Mutations in a minibinder against a Croceicoccus cupin protein

The target was a ChrR-like cupin domain-containing protein from Croceicoccus.

Target sequence: MSIDECLVPKEDRKWLQLAEGIDIQVLFSSNETGRWTVLIRGQKGASFARHKHYGAGEYYVVKGRMDYRMGSAVEGTYGYEPLGVVHEETTFTEYTELYFSNFGPVLFLDDDDNVISILDNYLLESLQNPEVPRG

Starting binder sequence: QISEYEQSEAFLILYFEVRQEKRTPAGKEAFALLLKAMARSIGDREELREVVEEIIAGFSPEIQERILRRVFN

Structure prediction before any mutation:
């Protein structure tokens, strides 16, 4: 790995579309370690689909609110998502920005547990550089 | 018997190993098998090893040995 300590000023970051109503800014991504960190923004009414973490994830709600079937996370909430946990669909009930730090892939699942897409360091590389093939 | 943590950790390691080979025919086949395995629950360590071996069977012996060492050591 050739990545040293880095500073990622706000003005150097750009929003890249992840899904309808959901954008990300890449803060850190390493293909060598599988670690990646993003800011996520969700428009009111957008949803983050049901998914499984194959590495522990952490998030912090910078502003806004997102609701799960079983609860909610408002501004200032920290969440820890252990290795192997399935997180149910989350809806952004207002404009929301959150810090999201992960190790390994997040697998988005359909109702039959088929993998429909993967969010990880490799996807982030492709989003930042459209000429890099996905997958 | 293995825990959810143990099997998830094994699959995480395997995920990164298989992704290194993703552009080869063997790597593409292994990746498809891996995704199916990751969506299910494995009951014990012997079953996990059999699944991993099946996923990597198309790789060279050298790559298979490297992967097994990393996943199970």

All structures and binding outcomes here were predicted by computation, and none was measured.

1. The first mutant combined Phe11Glu, in the binder's first helix, with Lys22His, in the loop after it. Phe11 had rested against target Tyr54, and Lys22 against target Gly135. The pair was predicted to weaken binding, so the starting design stayed. The mutant could not be placed reliably on the target. Trading an aromatic ring for a charge beside a tyrosine may have been costly, but this mutant alone could not separate the two mutations.

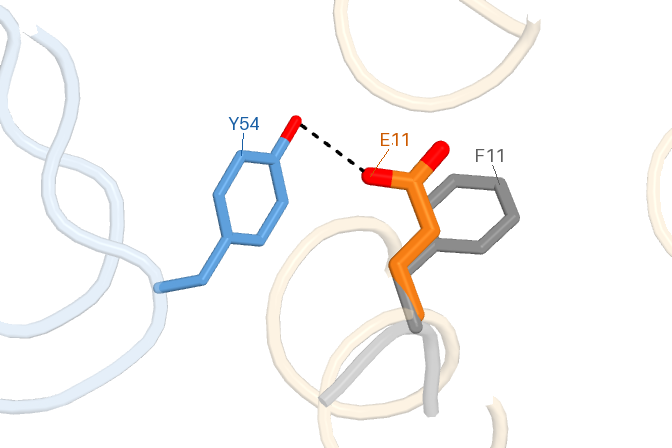
Phe11Glu beside target Tyr54, with the old side chain in gray, the new one in orange and target residues in blue. These views use one predicted model apiece and draw its polar contacts as dashes; the text counts only contacts that most of the models share.

2. Next came Lys22His alone, at the loop position that touched target Gly135. Predicted affinity was essentially unchanged, and the mutation was not kept. Histidine still met Gly135, although binder Leu35 lost its contact with target Ile118. Since histidine was tolerated, the earlier loss probably came from Phe11Glu.

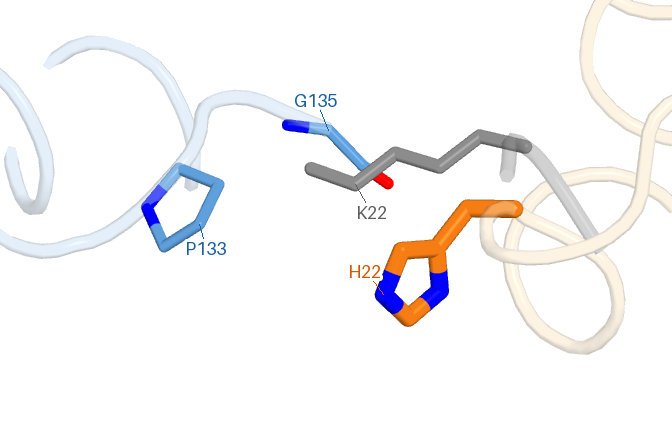
Lys22His with target Pro133 and Gly135.

3. This mutant paired Tyr5Glu, in the first helix, with Leu35Val, in the second. Tyr5 had lain against target Leu83, and Leu35 against target Ile118. Predicted binding held about level, and neither mutation was carried forward. Glu5 only grazed Leu83, while Val35 reached both Val115 and Ile118 of the target, and binder Lys22 picked up target Tyr122. Either both positions were forgiving, or a gain offset a loss.

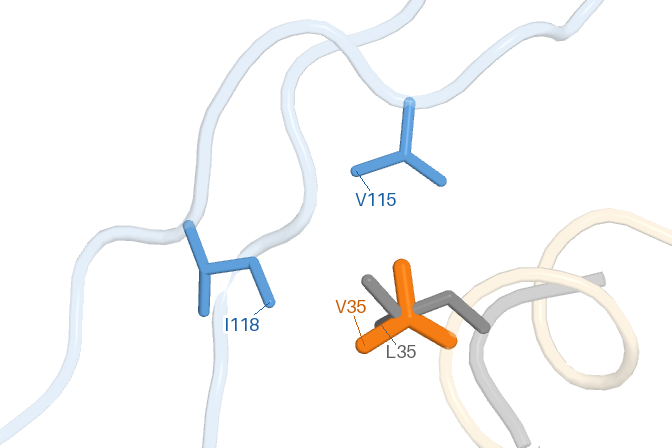
Leu35Val with target Val115 and Ile118.

4. Leu12Trp enlarged a first-helix residue that had sat against target Tyr54 and Phe103. Predicted affinity decreased, and leucine stayed. No dependable bound arrangement emerged, so the new contacts were unknown. Aromatic neighbors can suit tryptophan, but its double ring probably needed more room than this spot offered.

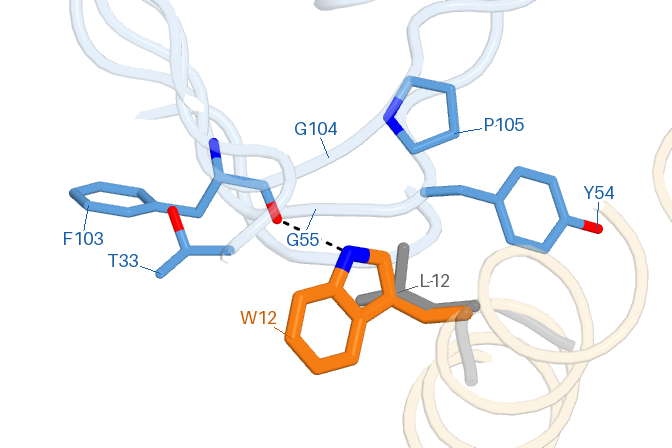
Leu12Trp among target residues including Tyr54, Phe103 and Pro105.

5. Ser8Val and Glu9Ile made two adjacent first-helix positions hydrophobic. Ser8 had contacted target Tyr54 and Leu83, whereas Glu9 only brushed Leu83. Together they were predicted to weaken binding and were dropped. The binder's position became uncertain. Both new residues branch close to the backbone, which may have strained the helix or crowded the target, though neither could be blamed individually.

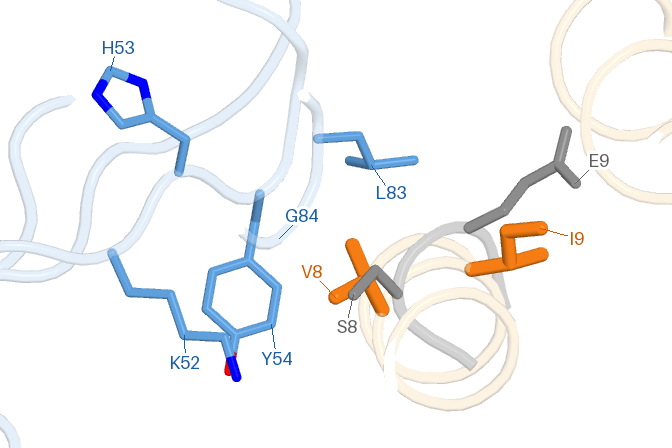
Ser8Val and Glu9Ile near target Lys52, Tyr54, Leu83 and Gly84.

6. Two loop mutations followed, Arg23Lys and Ala39Pro. Arg23 had made only glancing contact with target Pro133, as had Ala39 with target Tyr54 and Asp113. Predicted affinity increased, and this mutant became the best design so far. Lys23 had no lasting partner on the target, while Pro39 settled against target Leu109. Proline's ring may have added nonpolar contact and stiffened the loop, but neither mutation was tried alone.

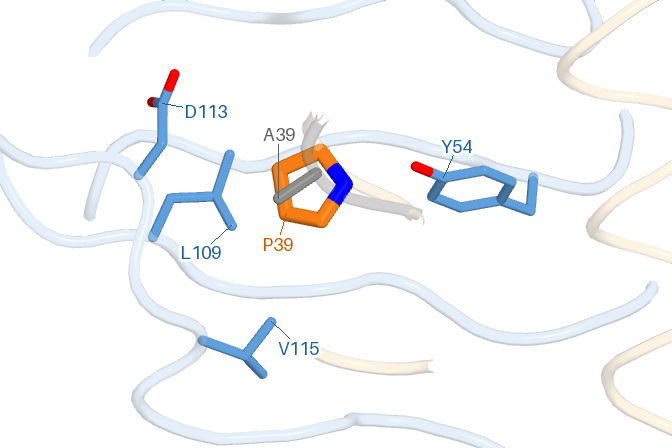
Ala39Pro with target Tyr54, Leu109, Asp113 and Val115.

7. On that new background, Met38Leu altered a second-helix residue that had nestled against target Tyr54 and Leu107, with a backbone hydrogen bond to Tyr54. The mutation was predicted to weaken binding greatly, so methionine was retained. The modelled complex was too uncertain to show new contacts. Leucine is similarly hydrophobic, which suggested that the site depended on the reach and flexibility of methionine's unbranched chain.

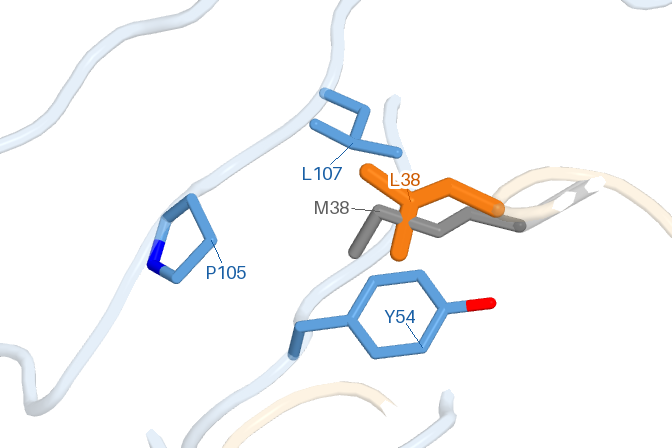
Met38Leu with target Tyr54, Pro105 and Leu107.

8. Arg19Met was then combined with Met38Gln. Arg19, in the first helix, had formed a salt bridge with target Asp120, leaned on target Tyr122 and hydrogen-bonded to the backbone of target Gly135. Met38 had contacted target Tyr54 and Leu107. Predicted affinity decreased sharply, and both mutations were discarded. No trustworthy placement was found. Methionine could not form the salt bridge, and glutamine brought a polar amide to a largely nonpolar site, so either or both could have been responsible.

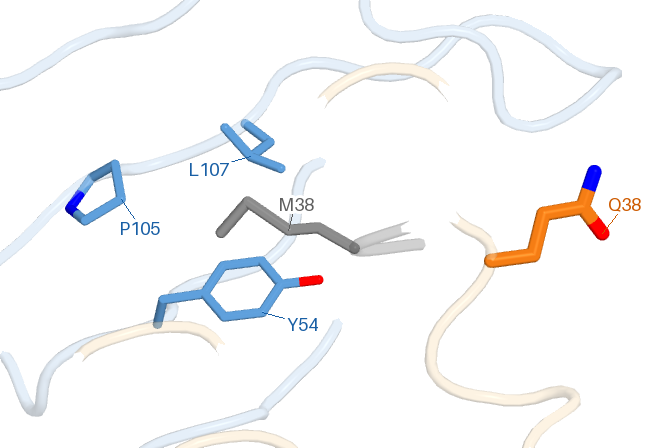
Met38Gln, with the mutant laid onto the earlier design's pose, beside target Tyr54, Pro105 and Leu107.

9. Leu12Trp came up again, now in the design carrying Lys23 and Pro39, where Leu12 still touched target Tyr54 and Phe103. It was once more predicted to weaken binding and was set aside. This time contacts could be read: Trp12 had left both aromatic partners and merely skimmed target Pro105. That fitted the idea of a ring too bulky for the space leucine had occupied.

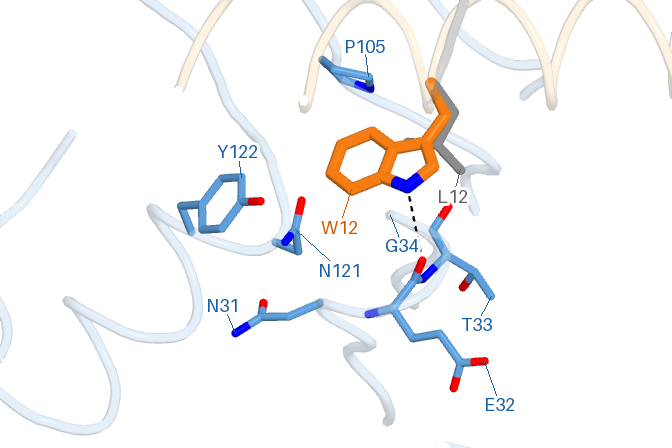
Leu12Trp, with the old binder laid onto the new pose, near target residues including Thr33, Pro105 and Tyr122.

10. Tyr5Trp and Pro39Ile replaced residues that had rested on target Leu83 and Leu109, respectively. The result was a decrease in predicted affinity, leaving the best design so far in place. Trp5 kept the Leu83 contact, but Ile39 made only faint contact with target Tyr54, Leu109, Asp113 and Val115. The looser fit hinted that losing proline mattered, although a cost from the larger ring at position 5 could not be excluded.

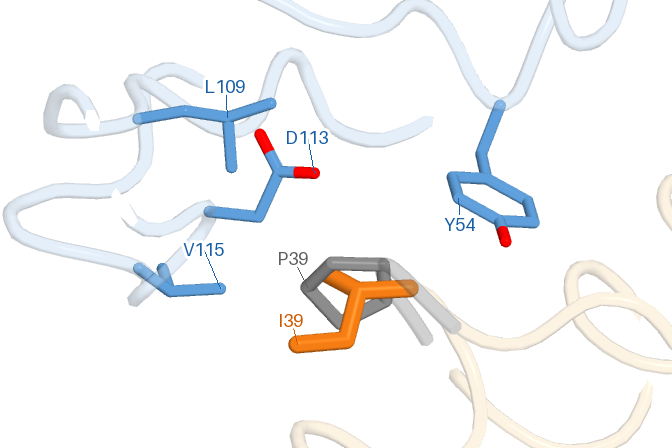
Pro39Ile with target Tyr54, Leu109, Asp113 and Val115.

11. Ser8Asp and Leu12Ala changed positions one turn apart on the first helix. Ser8 had touched target Tyr54 and Leu83, and Leu12 target Tyr54 and Phe103. The pair was predicted to strengthen binding greatly, and both were carried forward. Asp8 formed a salt bridge with target Lys52, which binder Glu4 gave up, and lay against target Tyr54 and Gly84. Ala12 retained Tyr54. Elsewhere, binder Tyr15 gained target Ile118, binder Phe16 traded target Gly104 for Glu32 and Thr33, and binder Pro39 left target Leu109. A better-placed charge and a smaller neighbor may have let the helix seat more snugly, but their shares were not separated.

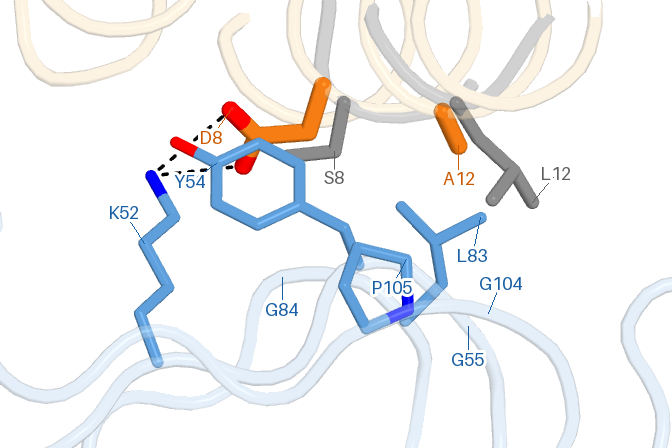
Ser8Asp and Leu12Ala with target residues including Lys52, Tyr54, Leu83 and Gly84.

12. Ala12Gly removed the methyl group that touched target Tyr54, while Arg40Lys changed a loop residue with no persistent target contact. Predicted affinity hardly moved, and neither was adopted. Gly12 scarcely reached Tyr54, and Lys40 likewise found no regular partner. Alanine's contact apparently contributed little, consistent with avoiding bulk being the main requirement at position 12.

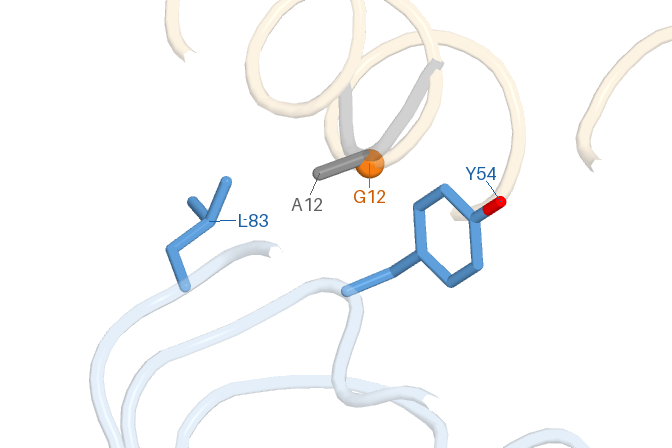
Ala12Gly with target Tyr54 and Leu83.

13. Leu35Met put a longer, more flexible chain where leucine had met target Ile118. It made no appreciable difference to predicted binding, so leucine remained. Met35 spanned target Val115 and Ile118, and binder Lys22 shifted from target Gly135 to Tyr122. As with valine earlier, reaching Val115 did not seem to be enough for a gain.

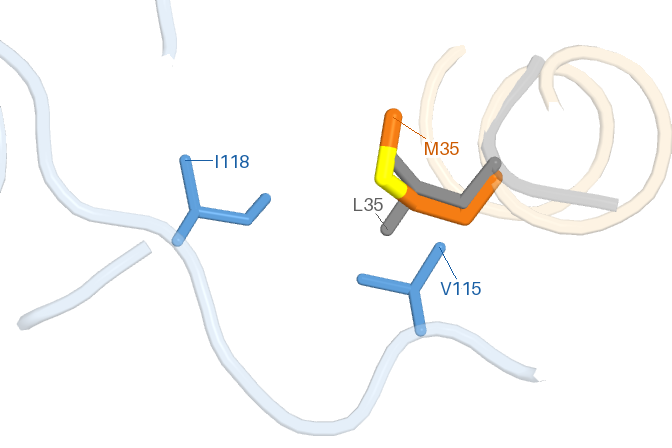
Leu35Met with target Val115 and Ile118.

14. Tyr5Ile and Tyr15Lys replaced two tyrosines of the first helix. Tyr5 had contacted target Leu83, while Tyr15 had lain against target Pro105 and Ile118 and hydrogen-bonded to target Asp120. A large decrease in predicted affinity followed, and both tyrosines stayed. The mutant had no convincing position on the target. Position 5 had accepted glutamate in an earlier pair, making Tyr15Lys the likelier cause, though it was not isolated. Lysine might pair with an aspartate, but it lacks a broad ring to cover nonpolar neighbors.

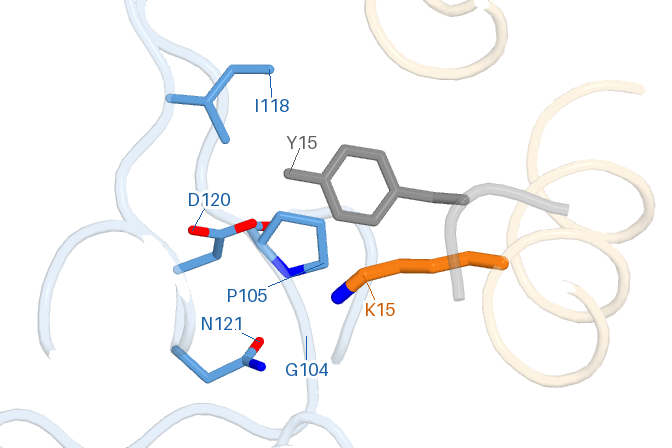
Tyr15Lys with target residues including Pro105, Ile118 and Asp120.

15. Phe16Arg introduced a charge into the first helix, where the ring had lain along target Glu32, Thr33 and Gly34. Binding was predicted to be about as strong as before, and phenylalanine was kept. Arg16 touched Thr33 and hydrogen-bonded to its backbone, while binder Lys22 came to rest on target Tyr122 instead of Gly135. The new polar bond may have compensated for the lost ring contacts.

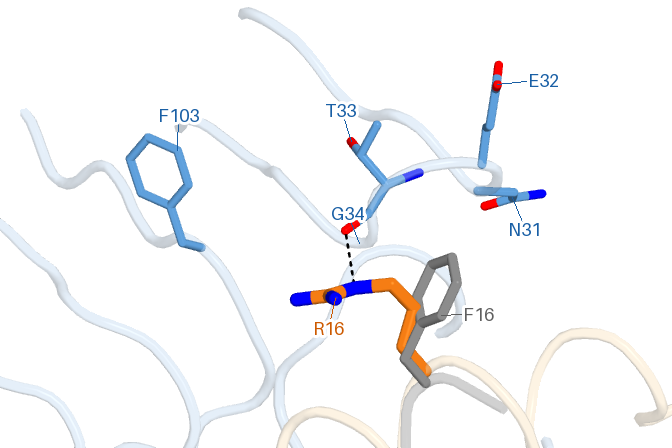
Phe16Arg with target residues including Glu32, Thr33 and Gly34.

16. Leu35Pro placed a proline in the second helix, at the residue that contacted target Ile118. This was predicted to strengthen binding, and the mutant became the best design so far. Pro35 touched target Val115 and Ile118. Binder Arg19 gained a backbone hydrogen bond to target Tyr122, binder Lys22 moved from target Gly135 onto Tyr122, and binder Pro39 reached Val115. Valine and methionine at position 35 had met the same partners, so those direct contacts did not explain the gain. Proline often bends a helix and may have adjusted how the surrounding residues met the target.

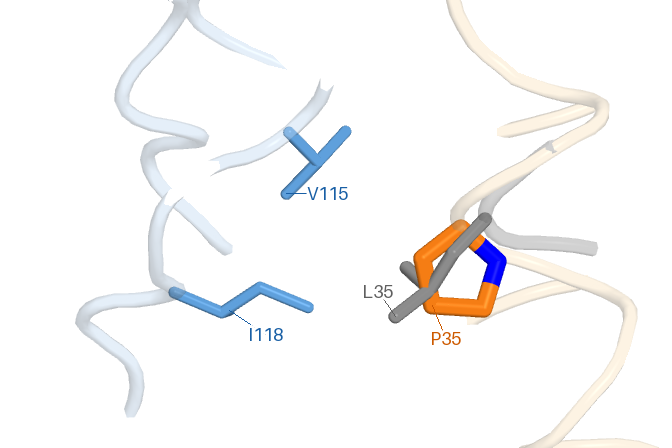
Leu35Pro with target Val115 and Ile118.

17. Arg19Phe substituted an aromatic ring for the arginine that formed a salt bridge with target Asp120 and held target Tyr122 through packing and a backbone hydrogen bond. Predicted affinity decreased steeply, and the mutation was rejected. Phe19 touched target Asn31, Asn121 and Tyr122 but made neither polar interaction. Binder Tyr15 and Phe31 both lost target Ile118, with Phe31 moving to Tyr122. The new packing apparently could not replace the charge pair and the contacts lost with it.

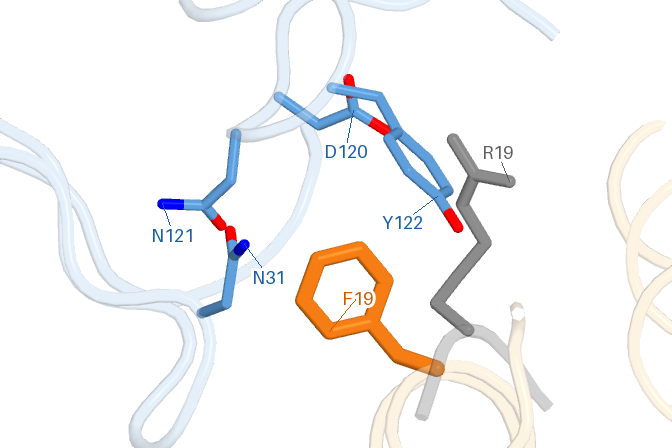
Arg19Phe with target Asn31, Asp120, Asn121 and Tyr122.

The best design overall was mutant 16, carrying Ser8Asp, Leu12Ala, Arg23Lys, Leu35Pro and Ala39Pro. Its predicted affinity was far higher than that of the starting design, and its interface was modelled with confidence.

Final binder sequence: QISEYEQDEAFAILYFEVRQEKKTPAGKEAFALLPKAMPRSIGDREELREVVEEIIAGFSPEIQERILRRVFN

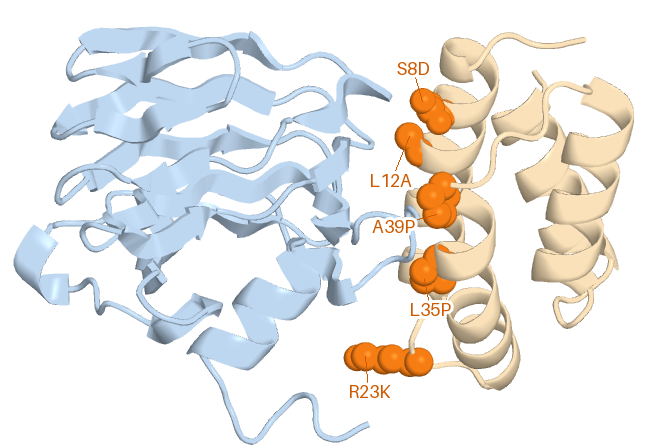
The whole final complex, with the target in pale blue, the binder in pale orange and the side chains that differ from the start as orange spheres.

Taken together, the predictions favored a binder that engaged two regions of this target. Around target Tyr54, they favored an aromatic ring at binder position 11 and a flexible methionine at 38, which also reached target Leu107. The largest gain came from pairing an aspartate at binder position 8, facing target Lys52, with a small residue at 12. Around target Ile118, Asp120 and Tyr122, they favored binder Tyr15, offering both a ring and a hydrogen bond, and binder Arg19, supplying the positive partner for Asp120.

Near target Val115, the predictions preferred proline at binder position 35 and possibly at 39, where it was only tested alongside other changes. Binder positions 16 and 22, and probably 5, allowed more freedom. The clearest things to avoid were tryptophan at 12, leucine in place of Met38 and phenylalanine in place of Arg19. Paired mutations also argued, less directly, against charged replacements for the binder's rings at 11 and 15, and against branched hydrophobic residues at 8 and 9.